# Designing a nanobody against a Sulfolobaceae SWIM-type domain-containing protein

The target, a SWIM-type domain-containing protein from Sulfolobaceae: MSSNQTNRLLLKARRVVKEGRFVSLTLNDALFRIFIYIGRNNDYILNLNFCSCSFYIFNVVLRGKYDFCYHVLGLKYALEKDQITKIELYADDFKEILTEIYAYGKSLKLRRILNKVES

The starting nanobody, numbered sequentially rather than by an antibody scheme: EVQLVESGGGVVQPGGSLRLSCAASGFTFSESPMYWYRQAAGIERELIAAIFPSGSTDYVDSVKGRFTISRDNSENTMYLQMNSLRAEDTGLYYCARGQRVTIGGRSRPLPESWGQGTLVTVSS

Computed backbone of the complex, before any changes:
């Protein structure tokens, strides 16, 4: 991965952190925790070593062209800057959100909760 | 169906004490954040106390040291012990259930379910 490719990913990662796209879903006072990137049309499950986005699967895993996607870089920055929306969920909501992301690529349940946060 | 039923309100003299109860059903009580809110006439409901599944509590400054929130998970009941009551404590007291959101190290509740309220009147 070239330094020019790295610089472009870093700039985009910084931009998406400012847009507030990183969410942590927790259960039982953080005994269970996952991270979600809130995209325009899709939600991605991720950590510092993995992302469910097509860029990561295609360009990192299959082709080996990149070391990471900008979502993973963005999560690193969001964690360092404490720029993560943390949501403690009831167990049933936690399961529903994960099921929606798995089945449909995004969770309307999660987006309704996030809309309550902004109001 | 979530149900929250407050009780224990009444009329009391300044400096007096009351204990409010919130009987809960229709959800896993022990795993839910629970809250007390109050509403004085003509103003919005305000959060006054919170209790979390971990047992940790939080209070607004105006009630710290006077009010104690607690829960009994075996009875699915939350309590608010109110001591040293003042005239400004007069209002409707609601129990509530909701998710907790933390942004930048600051937490706030997103209440989703409410009781009907119990009236507390502190009058001289």
């Amino acid at each position: 991965m070239s330094s020019n490719q790295t610089n472009r990913l870093l700039l985009k990662a910084r931009r998406v952190v400012k847009e507030g796209r990183f969410v942590s879903l927790t259960l039982n006072d953080a005994l269970f925790r996952i991270f979600i990137y809130i995209g325009r049309n899709n939600d991605y499950i991720l950590n510092l070593n993995f992302c469910s986005c097509s860029f990561y699967i295609f360009n990192v895993v299959l082709r080996g062209k990149y070391d990471f996607c900008y979502h993973v870089l963005g999560l690193k920055y969001a964690l360092e800057k404490d720029q993560i929306t943390k949501i403690e969920l009831y167990a049933d909501d936690f399961k529903e959100i994960l099921t929606e992301i798995y089945a449909y690529g995004k969770s309307l349940k999660l987006r309704r909760i996030l809309n309550k946060v902004e109001s | 169906e979530v149900q929250l039923v407050e009780s224990g309100g009444g009329v009391v003299q300044p400096g007096g004490s009351l204990r409010l109860s919130c009987a809960a059903s229709g959800f896993t009580f022990s795993e839910s954040p629970m809250y007390w809110y109050r509403q004085a006439a003509g103003i919005e409901r305000e959060l006054i106390a919170a209790i979390f599944p971990s047992g940790s509590t939080d209070y607004v400054d105006s009630v710290k040291g006077r009010f104690t929130i607690s829960r009994d998970n075996s009875e699915n009941t939350m309590y608010l012990q109110m001591n040293s009551l003042r005239a400004e404590d007069t209002g409707l007291y609601y129990c509530a259930r909701g998710q907790r959101v933390t942004i930048g190290g600051r937490s706030r509740p997103l209440p989703e379910s409410w009781g009907q309220g119990t009236l507390v009147t502190v009058s001289s």

All structures and binding effects here are model predictions, and experiments might show otherwise.

## 1. V101L

Against the starting nanobody, V101L in CDR3 is predicted to be worse. Leucine is longer than valine and branches farther from the backbone, but neither design has a reliable placement on the target, so contacts cannot explain the result.

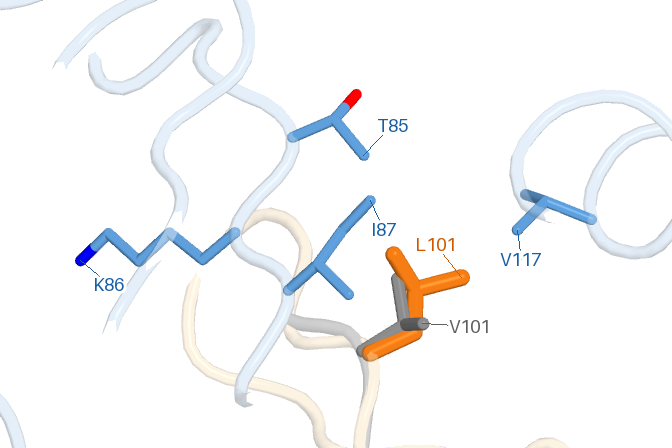
V101L, with the old side chain in gray, the new one in orange, and target T85, K86, I87 and V117 in blue. These views use one predicted model apiece and draw its polar contacts as dashes; the description keeps to bonds found in a majority of the models.

## 2. V101I

The model suggests that V101I leaves affinity lower than at the start. Isoleucine keeps valine's branching and adds just one carbon, yet valine is still preferred. The binding geometry remains uncertain.

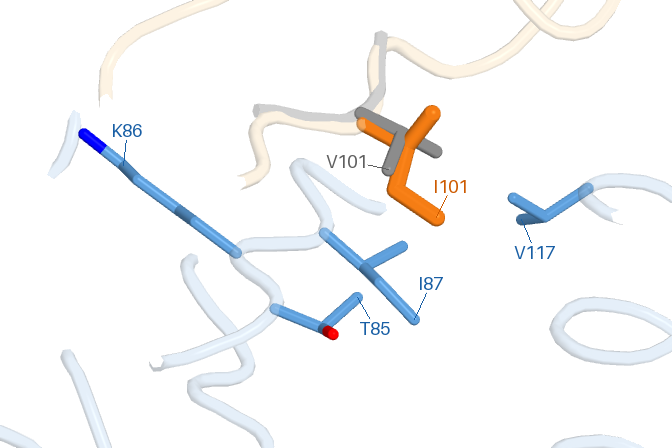
V101I with target T85, K86, I87 and V117.

## 3. G98R

The predicted interaction suffers with G98R in CDR3. A long, positive side chain replaces flexible glycine, and no dependable complex emerges.

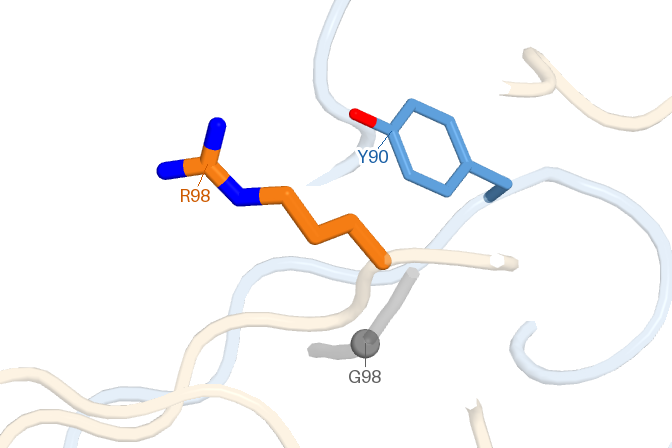
G98R with target Y90.

## 4. G98N

Compared with the start, G98N is computed to be worse. A smaller, neutral side chain also leaves the nanobody's placement unresolved.

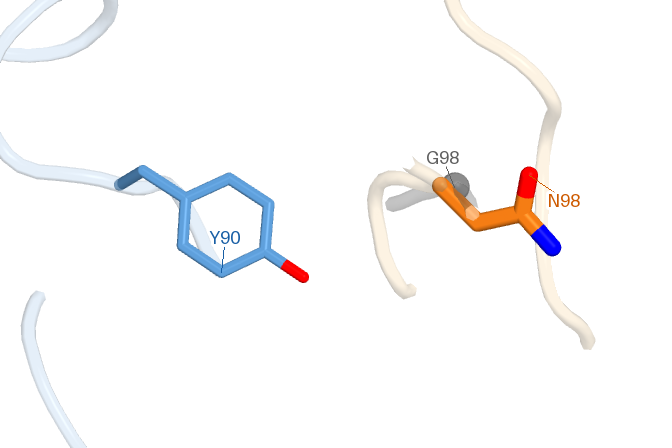
G98N with target Y90.

## 5. G98L

The model suggests that G98L lowers affinity, again without a trustworthy complex. Charged, polar and hydrophobic replacements all lose to glycine, so the loop may need its small size or backbone freedom.

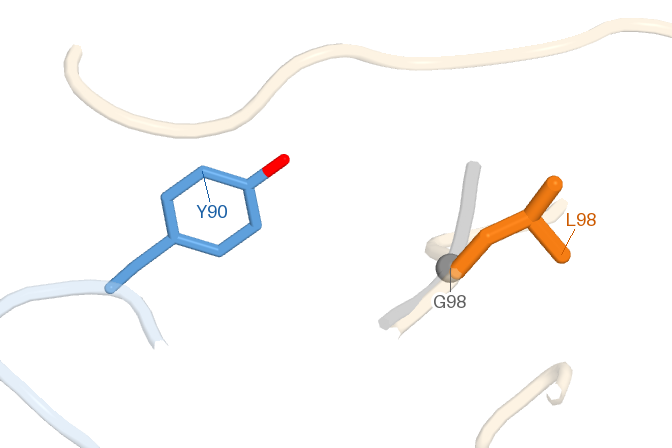
G98L with target Y90.

## 6. R100N

The modelled interaction weakens with R100N. This shortens a CDR3 side chain and removes its positive charge, but there are no reliable contacts to interpret. The starting nanobody remains the best design so far.

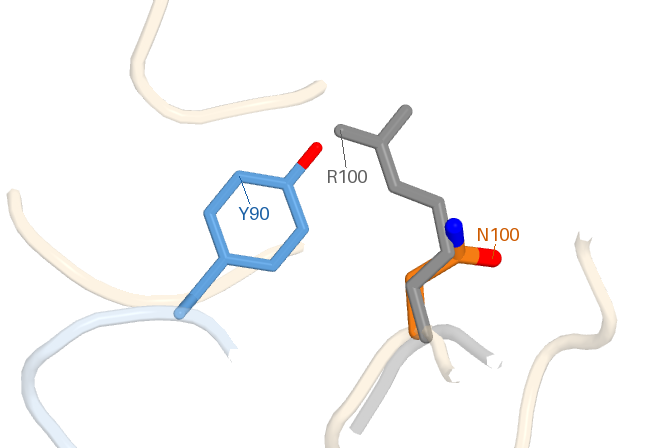
R100N with target Y90, the old binder superimposed on the new pose.

## 7. P33Q

Against the start, P33Q in CDR1 is predicted to be better, and it is carried forward. The nanobody now has a well-defined placement, with its Q33 hydrogen-bonding to the backbone of target E88, in a strand.

Glutamine's amide can donate a hydrogen bond that proline cannot. Removing the proline ring may also free the loop to adjust, and either effect could contribute.

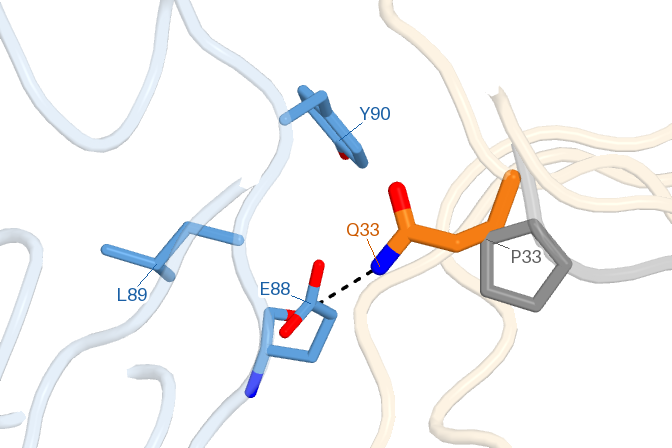
P33Q with target E88, L89 and Y90.

## 8. T28H/E31L/S32W

The model suggests that T28H/E31L/S32W leaves affinity far lower than in the P33Q design. Beforehand, these CDR1 residues only graze the target: T28 at target D92, E31 at Y90 and A91, and S32 at Y90. Afterward, the nanobody can no longer be placed reliably.

Added bulk or lost polar groups may be responsible, though no single substitution can be blamed. A light contact need not mean there is room to fill. All three are dropped.

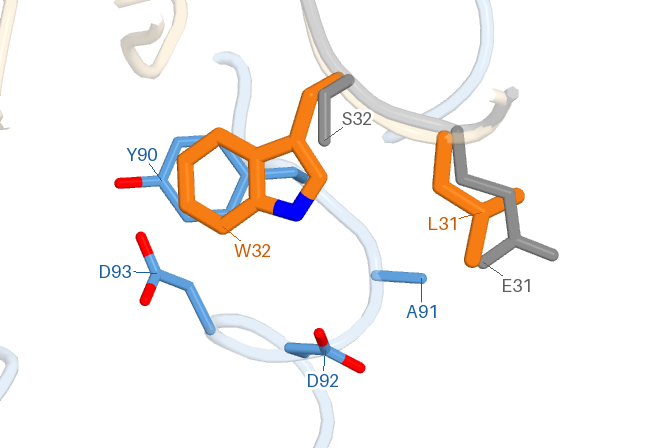
E31L and S32W with target Y90, A91, D92 and D93, the variant superimposed on the earlier design's pose.

## 9. F52Y

The predicted interaction benefits from F52Y in CDR2, which joins P33Q in the best design so far. Tyrosine adds a hydroxyl to the ring, but neither residue touches the target consistently, so the contacts do not explain the gain.

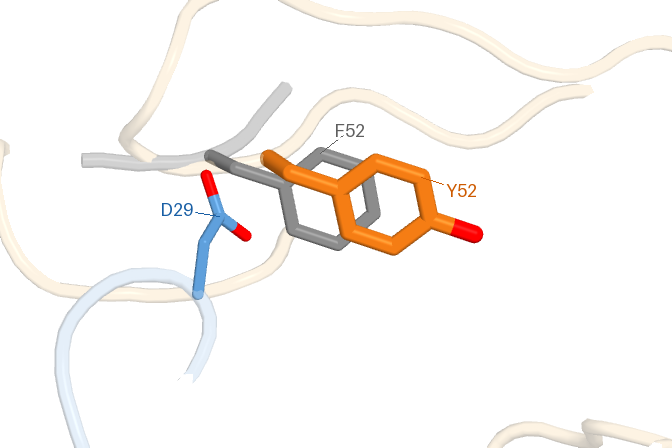
F52Y with target D29.

## 10. Q99R

Relative to P33Q/F52Y, Q99R is predicted to be worse and is not kept. Binder Q99 rests against target I87, L89, Y90 and I113, and hydrogen-bonds to both D93 and K116. Arginine makes a salt bridge with D93, but loses the L89 contact and the K116 bond, and approaches the positive target K109.

Elsewhere, binder Q33 loses its bond to the target E88 backbone. Binder E112 loses its bond to target Y90, though it also escapes the like charge of D93. The salt bridge apparently does not repay the lost bonds and nearby repulsion.

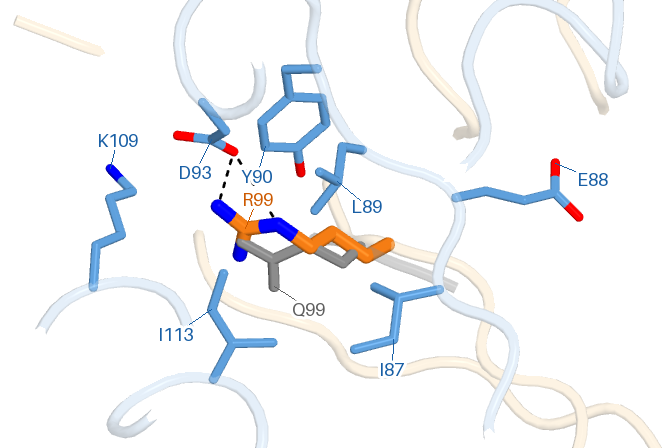
Q99R with target I87, L89, Y90, D93, K109 and I113.

## 11. Q99R/G104H/E112D

The model suggests that Q99R/G104H/E112D raises affinity above that of P33Q/F52Y, and all three are carried forward. Binder R99 again pairs with target D93, now near both K109 and K116. Where G104 only brushes target D82, H104 hydrogen-bonds to its backbone.

The shorter binder D112 keeps the hydrogen bond to target Y90 and also nestles against it, giving up both a salt bridge with K109 and an unfavorable approach to D93. Binder R100 loses its packing and salt bridge with target E88, and binder L110 its packing against K116.

Since Q99R alone is unfavorable, the gain presumably depends on G104H, E112D or their interplay with it.

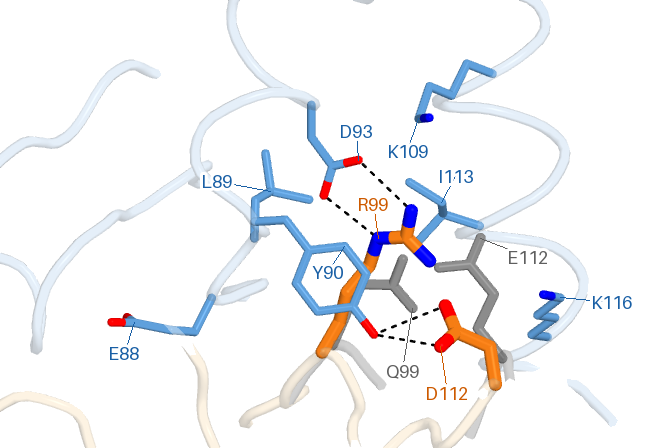
Q99R and E112D with target L89, Y90, D93, K109, I113 and K116.

## 12. S54Y/R99W/R100L

The computed interaction suffers with S54Y/R99W/R100L, so design 11 stays the best so far. Target D29 loses two partners: the hydrogen bonds from CDR2 S54 and the salt bridge from binder R100. Binder L100 keeps the backbone pairing with target E88 and lies against it, while Q33 loses its packing there.

Binder W99 contacts target I87, L89, Y90 and I113 and hydrogen-bonds to Y90 and D93, and binder S32 and L110 gain packing. The polar losses at D29 may outweigh these gains, but the substitutions are not tested separately.

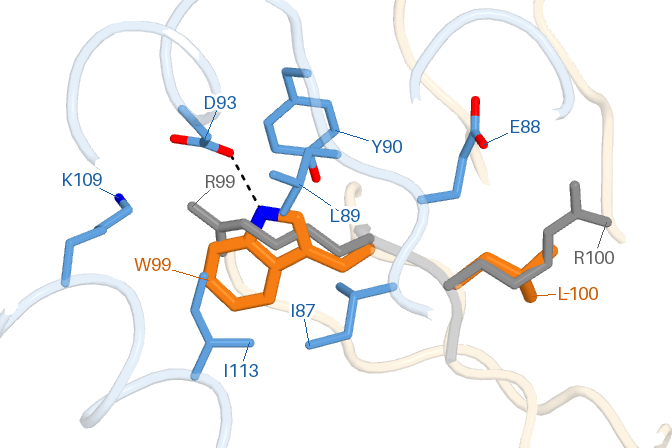
R99W and R100L with target I87, E88, L89, Y90, D93 and I113.

## 13. R106K

Against design 11, R106K is predicted to be about equivalent and is not adopted. Both side chains are positive, and neither makes a lasting target contact. Nearby, binder R100 regains its packing and salt bridge with target E88 as Q33 loses its packing there, with no clear net effect.

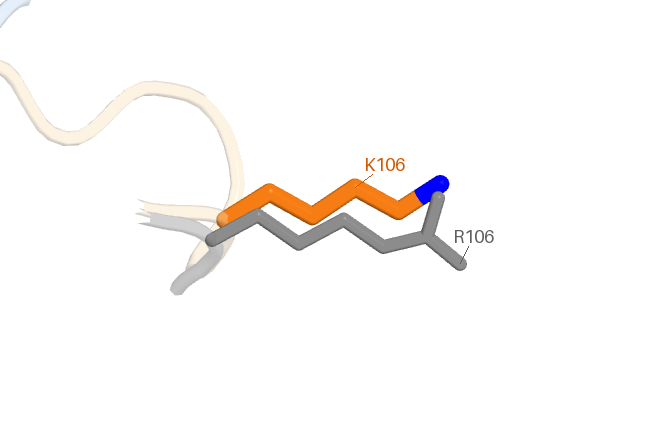
R106K, with no target residue near enough to draw.

## 14. R108W

The model suggests that R108W leaves affinity far lower than in design 11, so arginine stays. Binder R108 hydrogen-bonds to the backbone of target V117, near the end of a helix. With tryptophan, the whole placement becomes uncertain. Arginine's flexible reach and hydrogen-bond donors suit exposed backbone carbonyls, and a bulky, rigid ring probably cannot take over that role.

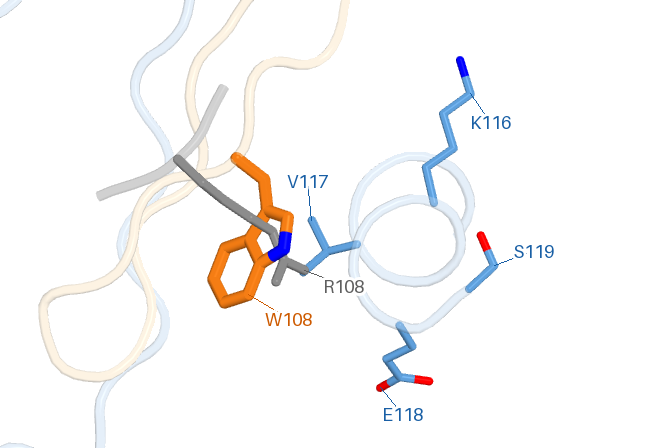
R108W with target K116, V117, E118 and S119.

## 15. R99N

The predicted interaction benefits from R99N relative to design 11, and the substitution is kept. Asparagine retains contact with target L89 and Y90, gives up I113, and exchanges the D93 salt bridge for hydrogen bonds to D93 and the Y90 backbone. It also removes a positive charge near target K109 and K116, which plausibly helps.

In CDR1, T28 gains hydrogen bonds to target D92, and E31 a backbone pairing with A91. Binder G98 loses its backbone bond to target Y90, R100 its salt bridge with D29, and L110 its contact with V117. The gain may therefore reflect a wider settling of the interface.

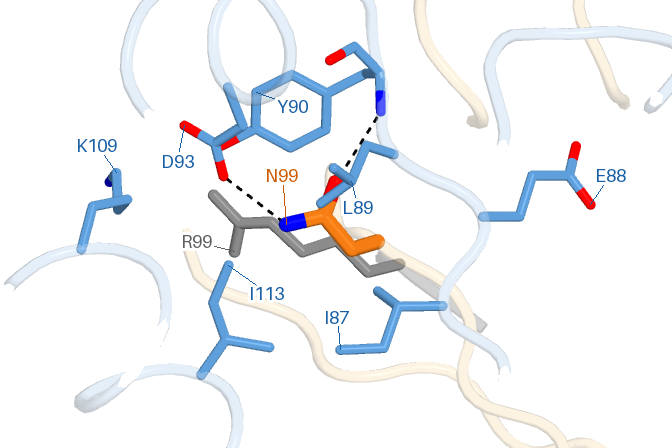
R99N with target L89, Y90, D93, K109 and I113.

## What this target wants from a binder

The best design overall carries P33Q/F52Y/Q99N/G104H/E112D. It is predicted to be far better than the start, with a confidently modelled interface.

Its sequence: EVQLVESGGGVVQPGGSLRLSCAASGFTFSESQMYWYRQAAGIERELIAAIYPSGSTDYVDSVKGRFTISRDNSENTMYLQMNSLRAEDTGLYYCARGNRVTIHGRSRPLPDSWGQGTLVTVSS

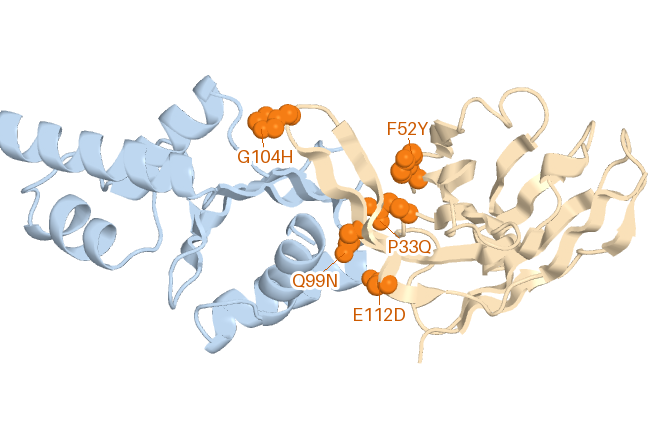
The whole final complex, with the target in pale blue, the binder in pale orange, and side chains that differ from the start as orange spheres.

The predictions favor a CDR3 that runs along the target's strand, with the backbones of binder R100 and T102 pairing with target E88 and K86, and R100 adding a salt bridge to E88. Target Y90 is the hub, surrounded by binder S32, Q33, R97, N99 and D112. Binder V101, I103 and L110 supply nonpolar contact with target V117, T85 and K116, respectively.

They also favor side chains that hydrogen-bond to the target's backbone: glutamine at 33, asparagine at 99 and arginine at 108. Among the mixed charges around position 99, the small neutral amide is preferred to arginine. Tyrosine at 52 helps for reasons unseen, while H104 and D112 are supported only in combination.

The predictions argue against replacing G98, enlarging V101 or putting tryptophan at 108. Combined substitutions also caution against making CDR1 bulkier and more hydrophobic, or giving up polar S54 and R100 for extra packing.